Scientist: The target is a polymerase beta nucleotidyltransferase domain-containing protein from Bacillota, possibly just one domain of it: MNFGISSKSMEMIINTLMGKKEIEKAAIFGSRSMGNYKNGSDIDIVVYGTYITQEIVNQLSIELNELLPLPYYFDIVHYEALTHDGLKEHIDKFSKTFYNIKS

The starting nanobody, numbered sequentially along its chain, is: QVQLQESGGGLVQAGGSLRLSCAASERSISGLTMGWYRQAPGKEREFVATIRVNGNTYYADSVKGRFTISRDNAKNTVYLQMNSLKPEDTAVYYCAAWDLSSDVADVYWGQGTQVTVSS

This is the structural model for those sequences.
């Protein structure tokens, strides 16, 4: 998988997600999921899980944007907390899953 | 589907060593990335080490030089050799597996084994 993200960076992203047991699934949405992104476009990630809290989302954002040596800016949303029908519809239609907890 | 079972945890004095094993069943690990994570009481689960299909390894800074991950595909088993153990290494250690060749990282977790390092 690519989304304009290097394999090294994708591995760091996946490793970070694996540290948050409440995250059951994650997908790329927005321009990177549709293939119309520009260099420097944000990486939009939706995370799924009924036990995800805002604190978990904030910590994930800090780790990806500030702590890890990743050359991207990440926007993280929690699917079950979304209130905007337009954004939910976009995610349902266009997001591309890249991370899924099995068993 | 792959099922993972950790073993080898226990109580050890600081400075000591332990070897953890992760036995896989229902699927061969030969095509999977394998890894170890740990969770101390009241903390989030943190990355410890991974080993790719090609044998390349990757470690958290906190364990570099002290811990070694290895795999034995014939025994369908992954190991974590932990040397120079410190009290801060106390945690439940979890084995994980995922398929790098897939468009989706489907992740499988073990149930964990307790490691306690006394000072």
């Amino acid at each position: 998988m690519n989304f304009g993200i290097s394999s090294k960076s994708m591995e760091m992203i996946i490793n970070t997600l694996m540290g948050k047991k409440e995250i059951e699934k994650a997908a790329i949405f927005g321009s990177r999921s549709m293939g119309n992104y520009k260099n420097g476009s944000d990486i939009d990630i939706v995370v799924y899980g009924t036990y995800i809290t805002q604190e978990i989302v904030n910590q994930l954002s800090i780790e990806l944007n500030e702590l890890l040596p990743l050359p991207y800016y990440f926007d993280i949303v929690h699917y079950e907390a979304l209130t905007h029908d337009g954004l939910k519809e976009h995610i349902d239609k266009f997001s591309k899953t890249f991370y899924n907890i099995k068993s | 589907q792959v099922q993972l079972q950790e073993s080898g945890g226990g109580l050890v004095q600081a400075g000591g060593s332990l070897r953890l094993s992760c036995a896989a069943s229902e699927r061969s690990i030969s095509g999977l990335t394998m890894g170890w994570y740990r969770q101390a009481p009241g903390k989030e689960r943190e990355f410890v080490a991974t080993i790719r299909v090609n044998g390349n390894t990757y470690y958290a800074d906190s364990v570099k030089g002290r811990f070694t991950i290895s795999r034995d595909n014939a025994k369908n088993t992954v190991y974590l050799q932990m040397n120079s153990l410190k009290p801060e290494d106390t945690a439940v250690y979890y084995c994980a597996a995922w398929d790098l060749s897939s468009d989706v990282a489907d992740v499988y977790w073990g149930q964990g084994t307790q490691v306690t390092v006394s000072s």

Colleague: The structures and binding effects are all computed rather than measured, so they may be mistaken.

Scientist: Take this claim: the binder's D103Y variant and the starting design bind the target about equally. True or false?

Colleague: False; it is predicted to bind worse. In CDR3, D103 grazes target M1, T97 and F98. Tyrosine settles against M1, but the binder's framework Y37 loses its hydrogen bond to the backbone of target N15, which may outweigh that gain.

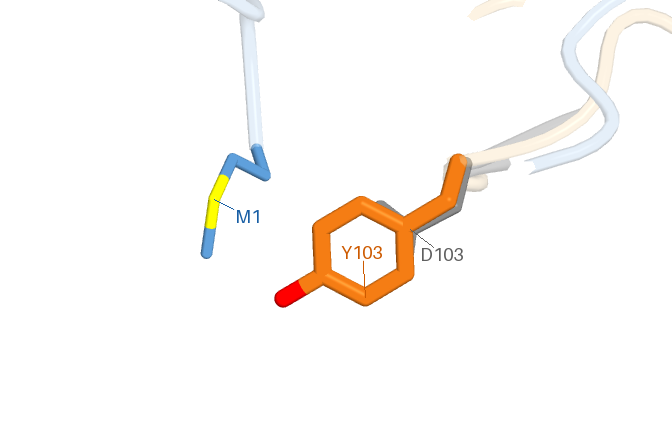
D103Y beside target M1, with the old side chain gray, the new one orange and target residues blue. Throughout, dashed lines are the polar contacts of just the one model drawn; the text follows the consensus of the predictions, so the two can differ.

Scientist: Is binding better after S102P in the binder's CDR3, or not?

Colleague: Not. It's predicted to be far worse. S102 has no lasting contact with the target, yet the proline candidate cannot be placed reliably. Proline restricts the backbone and removes an amide hydrogen, so it may disturb the loop's shape.

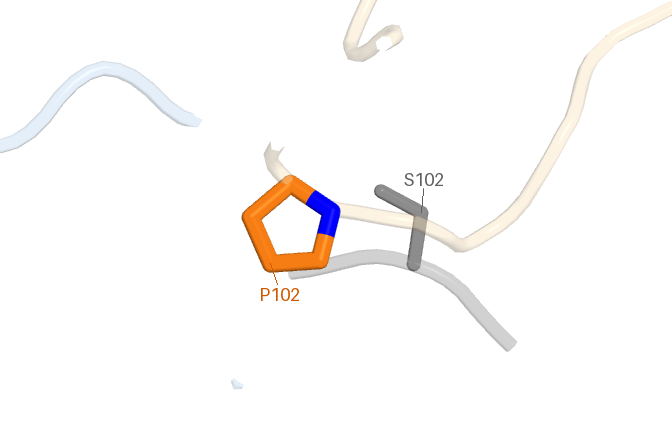
S102P laid onto the earlier design's pose, with no target residue near enough to draw.

Scientist: Does T50Y in CDR2 weaken the binder's interaction with the target?

Colleague: No, the modelled interaction tightens, and this becomes the running best. Threonine only brushes target E11, while tyrosine lies against it and forms a hydrogen bond. The longer side chain seems to bring a hydroxyl within reach of the carboxylate.

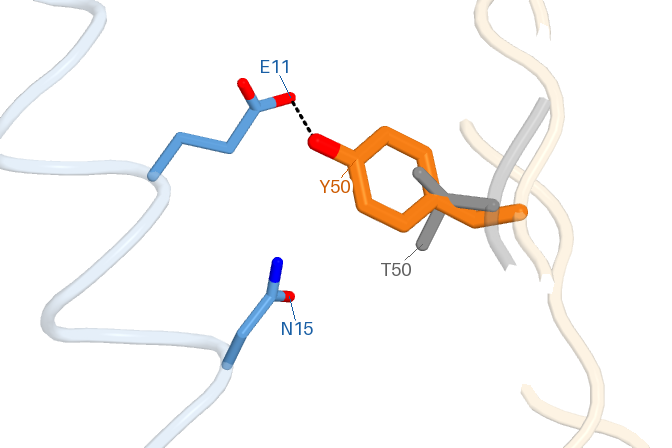
T50Y with target E11 and N15.

Scientist: Suppose I say the binder with T33R added binds about as well as the running best. True or false?

Colleague: False; predicted binding is worse, so T33 stays. This CDR1 threonine has no steady contact, whereas arginine rests against target E11 and forms a salt bridge. However, binder Y50 and L100 both stop packing against E11, suggesting that arginine gains its place at its neighbors' expense.

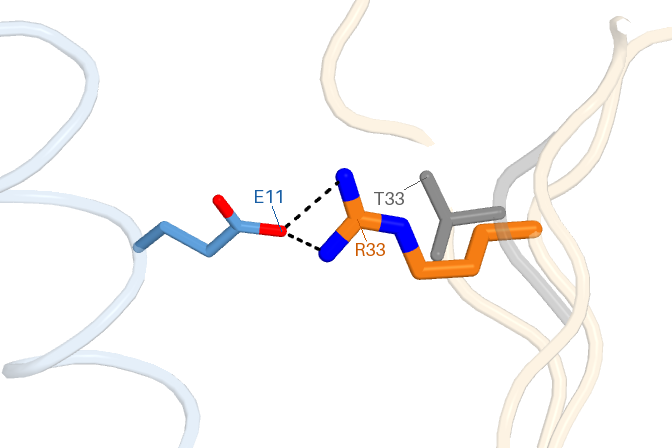
T33R with target E11.

Scientist: Does the binder do better with A105M in CDR3, or not?

Colleague: It does worse in the predictions. Both residues touch target I14 and form backbone hydrogen bonds with target F98 and N100. Binder D106 gains a hydrogen bond to N100, but binder Y50, V104 and V107 lose their packing against target E11, F98 and M18, respectively. Methionine's bulk may push the surrounding interface out of place.

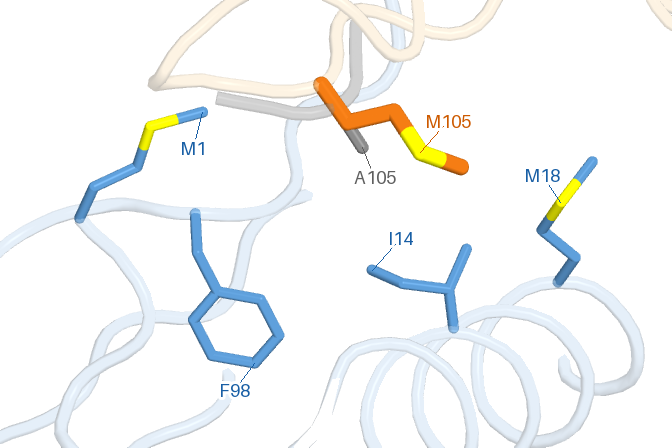
A105M among target M1, I14, M18 and F98.

Scientist: Does the binder substitution V107T weaken the interaction?

Colleague: Yes, it is expected to weaken it greatly. In CDR3, V107 nestles against target M18, Y99 and I101, while its backbone pairs with target N100 and K102. With threonine, no dependable pose emerges. The two side chains are similar in size, so the likely problem is a hydroxyl in a nonpolar setting.

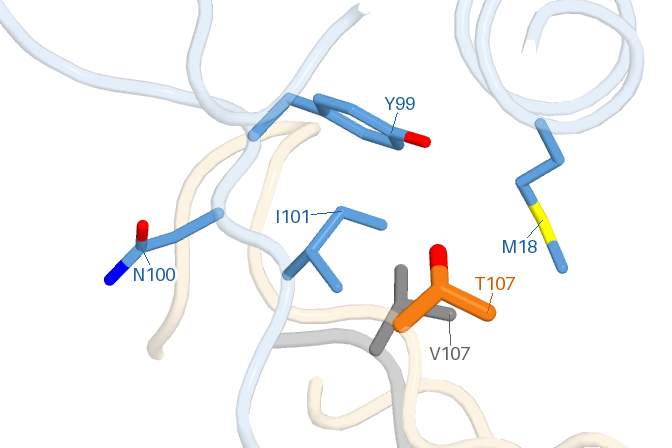
V107T laid onto the earlier design's pose, with target M18, Y99, N100 and I101.

Scientist: True or false: the binder's D106Y variant and the running best bind about equally?

Colleague: True, they are predicted to be about equal, and D106 stays. This CDR3 aspartate leans on target K102, and tyrosine reaches target N100 too. Binder F47 gains contact with target N15, while binder Y50 and L100 lose packing against target E11. The gains and losses may cancel, and the negative charge appears dispensable.

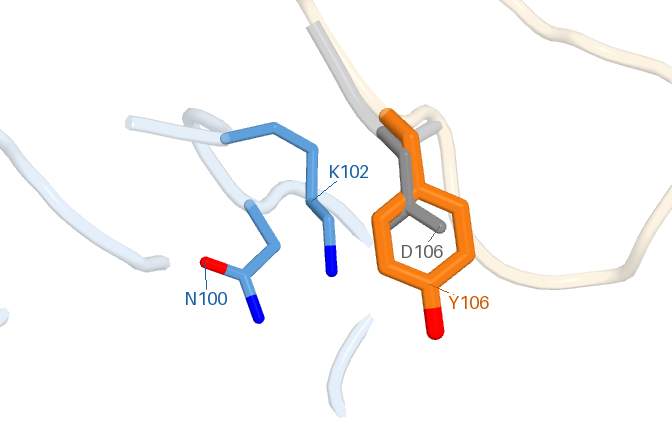
D106Y with target N100 and K102.

Scientist: Is binding better after V104Q in the binder, or not?

Colleague: Not; computed binding is far worse. In CDR3, V104 sits against T97 and F98 on a target strand, and the glutamine candidate has no trustworthy placement. A compact, nonpolar side chain that favors an extended backbone probably suits this spot better than a flexible, polar one.

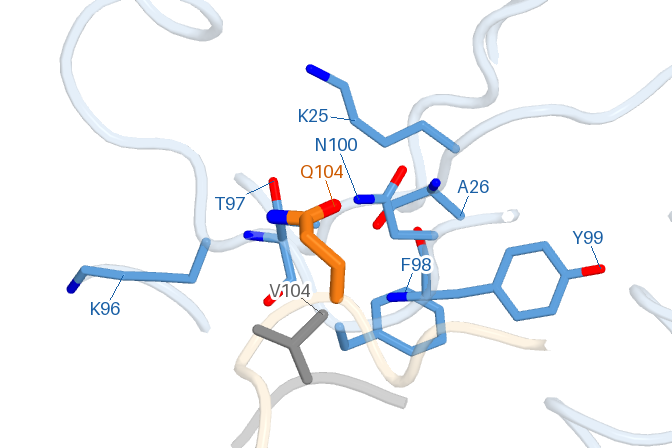
V104Q laid onto the earlier design's pose, with target residues including T97, F98 and Y99.

Scientist: Does Y108R loosen the binder's hold?

Colleague: Yes, the predicted interaction weakens. In CDR3, Y108 lies along target K102. Arginine keeps that contact, reaches target S103 and hydrogen-bonds to its backbone. Binder R45 also gains contact with target G19, though binder Y50 loses packing against target E11. Placing a positive charge beside a lysine may cost more than the new contacts return.

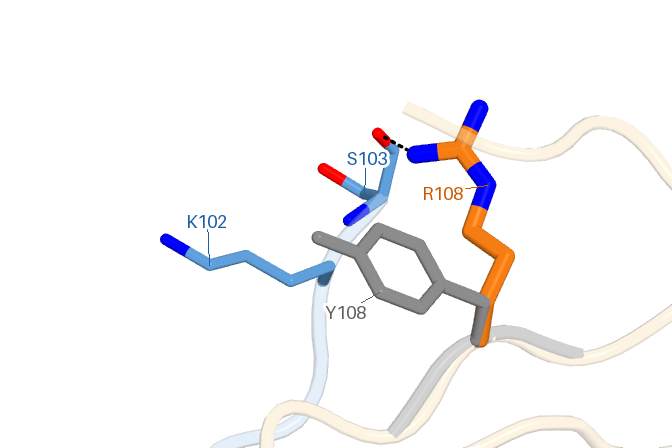
Y108R with target K102 and S103.

Scientist: My claim is that a binder with both T33R and V53P roughly matches the running best. True or false?

Colleague: False; it is predicted to bind better, and both substitutions join Y50 in the running best. Neither original residue has a steady contact. R33 again packs and forms a salt bridge with target E11, this time with Y50's packing intact, while P53 in CDR2 stays clear of the target. Binder L100 gains contact with target I14, and binder W109 gains a backbone hydrogen bond to target S103. Since T33R alone does worse, proline may shape CDR2 to accommodate the arginine, but its effect without R33 is unknown.

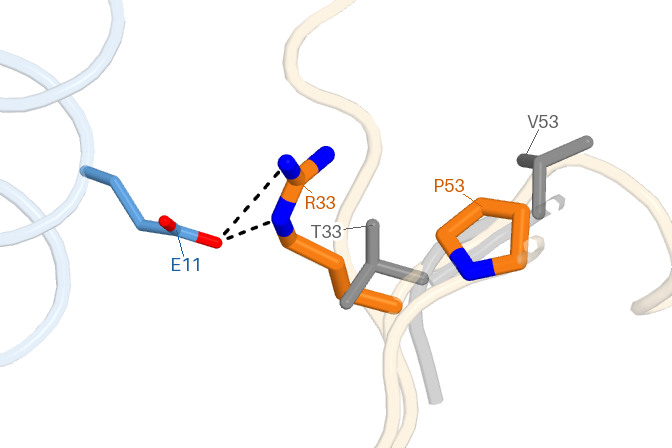
T33R and V53P, with target E11.

Scientist: Is binding improved by V107I in the binder's CDR3, or not?

Colleague: Not. The prediction is much worse. Valine fits against target M18, Y99 and I101, but isoleucine leaves the binder without a reliable pose. It is just as nonpolar and only one carbon larger, so, taken with threonine, this suggests a site sensitive to both size and polarity.

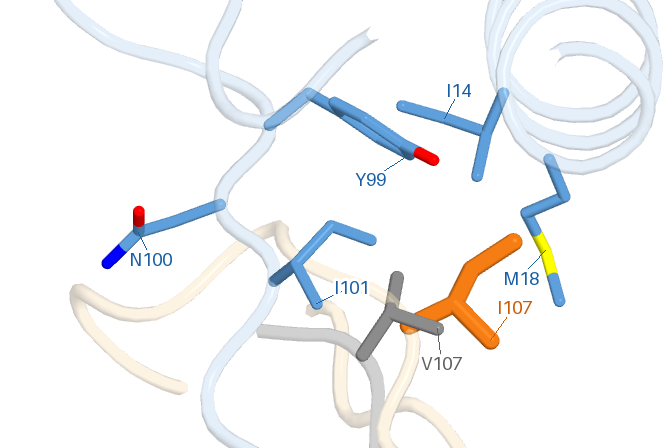
V107I laid onto the earlier design's pose, with target I14, M18, Y99, N100 and I101.

Scientist: Does A96V, at the base of the binder's CDR3, weaken the interaction?

Colleague: No, the computed interaction strengthens, and V96 enters the running best. Alanine and valine both merely skim target M18, so the direct contact doesn't explain it. Binder Y37 now hydrogen-bonds to target N15's side chain instead of its backbone, and binder R45 gains a backbone hydrogen bond with target G19. Meanwhile, Y37 loses contact with G19, and binder L100 with target E11. Valine may subtly change how the framework sits.

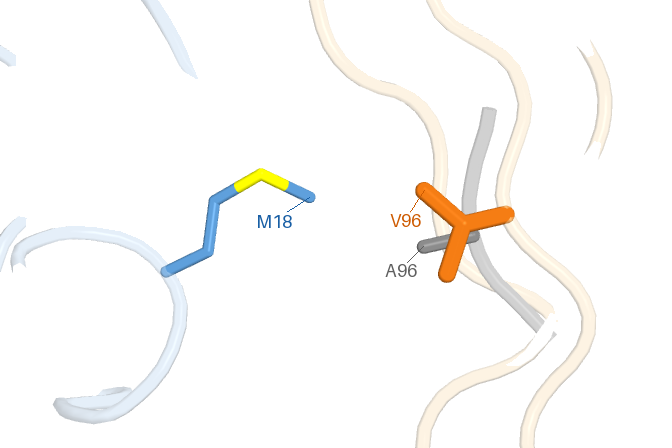
A96V with target M18.

Scientist: A binder carrying R33I and D106S binds about as well as the running best. True or false?

Colleague: False; it is expected to bind far worse. R33 forms a salt bridge with target E11, and D106 touches target K102, but with both replaced the placement is uncertain. Isoleucine cannot form that bridge, though this candidate alone cannot divide the blame.

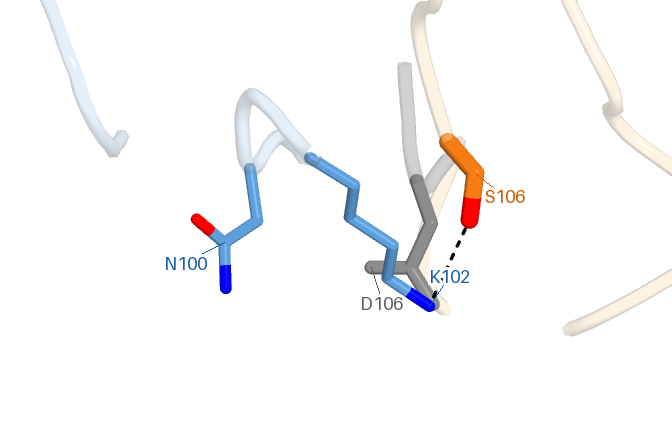
The D106S substitution of this pair, with target N100 and K102.

Scientist: Is binding better with only D106S in the binder, or not?

Colleague: Not; it too is far worse in the predictions. Serine still touches target K102, but binder E44 loses packing against target K20, and binder V104 against target Y99. Since tyrosine is tolerated in an earlier design, lost charge alone is an unlikely cause. Serine may be too small, though the contacts don't account for so large a drop.

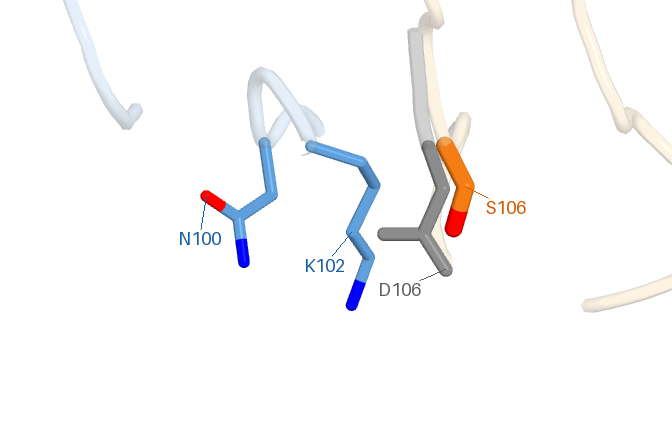
D106S with target N100 and K102.

Scientist: Does Y50R in the binder's CDR2 weaken the interaction?

Colleague: Yes, modelled binding falls sharply. Tyrosine's packing and hydrogen bond with target E11 give way to a salt bridge, and binder V107 loses contact with target M18. With binder R33 already paired to E11, another arginine may crowd positive charges together while sacrificing the ring's fit.

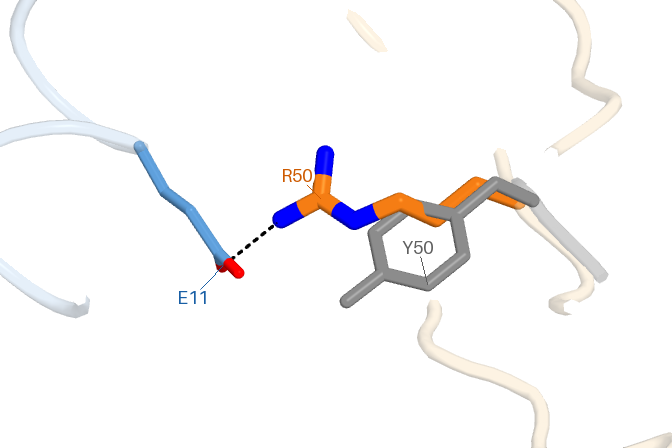
Y50R with target E11.

Scientist: True or false: the binder's R33P variant and the running best bind about equally?

Colleague: False; its predicted binding is far worse. Proline cannot replace arginine's salt bridge to target E11, and the candidate finds no convincing pose. It may also distort the backbone at the end of CDR1.

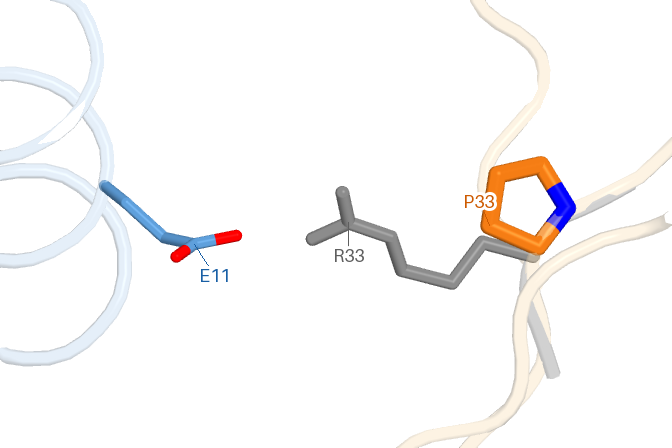
R33P laid onto the earlier design's pose, with target E11.

Scientist: Which design comes out best overall?

Colleague: The one carrying T33R, T50Y, V53P and A96V, which has a confidently modelled interface and is predicted to bind far better than the start: QVQLQESGGGLVQAGGSLRLSCAASERSISGLRMGWYRQAPGKEREFVAYIRPNGNTYYADSVKGRFTISRDNAKNTVYLQMNSLKPEDTAVYYCVAWDLSSDVADVYWGQGTQVTVSS

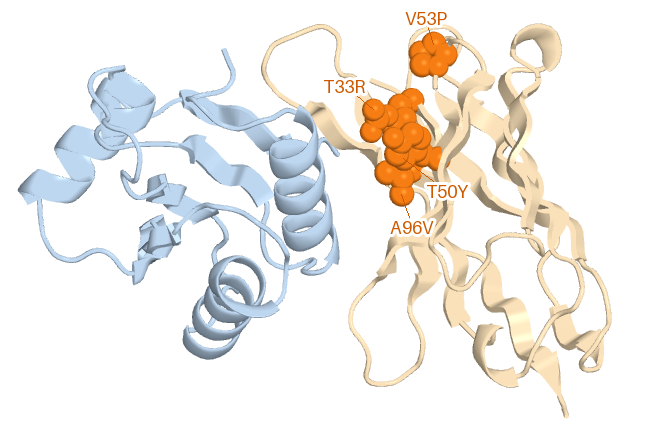
The whole final complex, with the target pale blue, the binder pale orange and side chains that differ from the start as orange spheres.

Scientist: What does this target want from a binder?

Colleague: The predictions favor a CDR3 that pairs with the target's strand, using the backbones of binder A105 and V107 to meet target F98, N100 and K102. They prefer compact, nonpolar binder residues there, namely V104, A105 and V107, alongside aspartate or tyrosine at 106 and tyrosine at 108. Binder Y37, W98 and W109 surround target M18 with aromatic rings, while framework E44 forms a salt bridge with target K20 and framework R45 bonds to the target backbone at M18 and G19.

At target E11, they favor the binder's Y50 for packing and hydrogen bonding, plus R33 for a salt bridge when P53 accompanies it. Binder V96 seems to help indirectly. In the binder, they disfavor proline at 33 or 102, extra bulk at 103, 105 or 107, polar replacements at 104 or 107, serine at 106, and arginine at 50 or 108.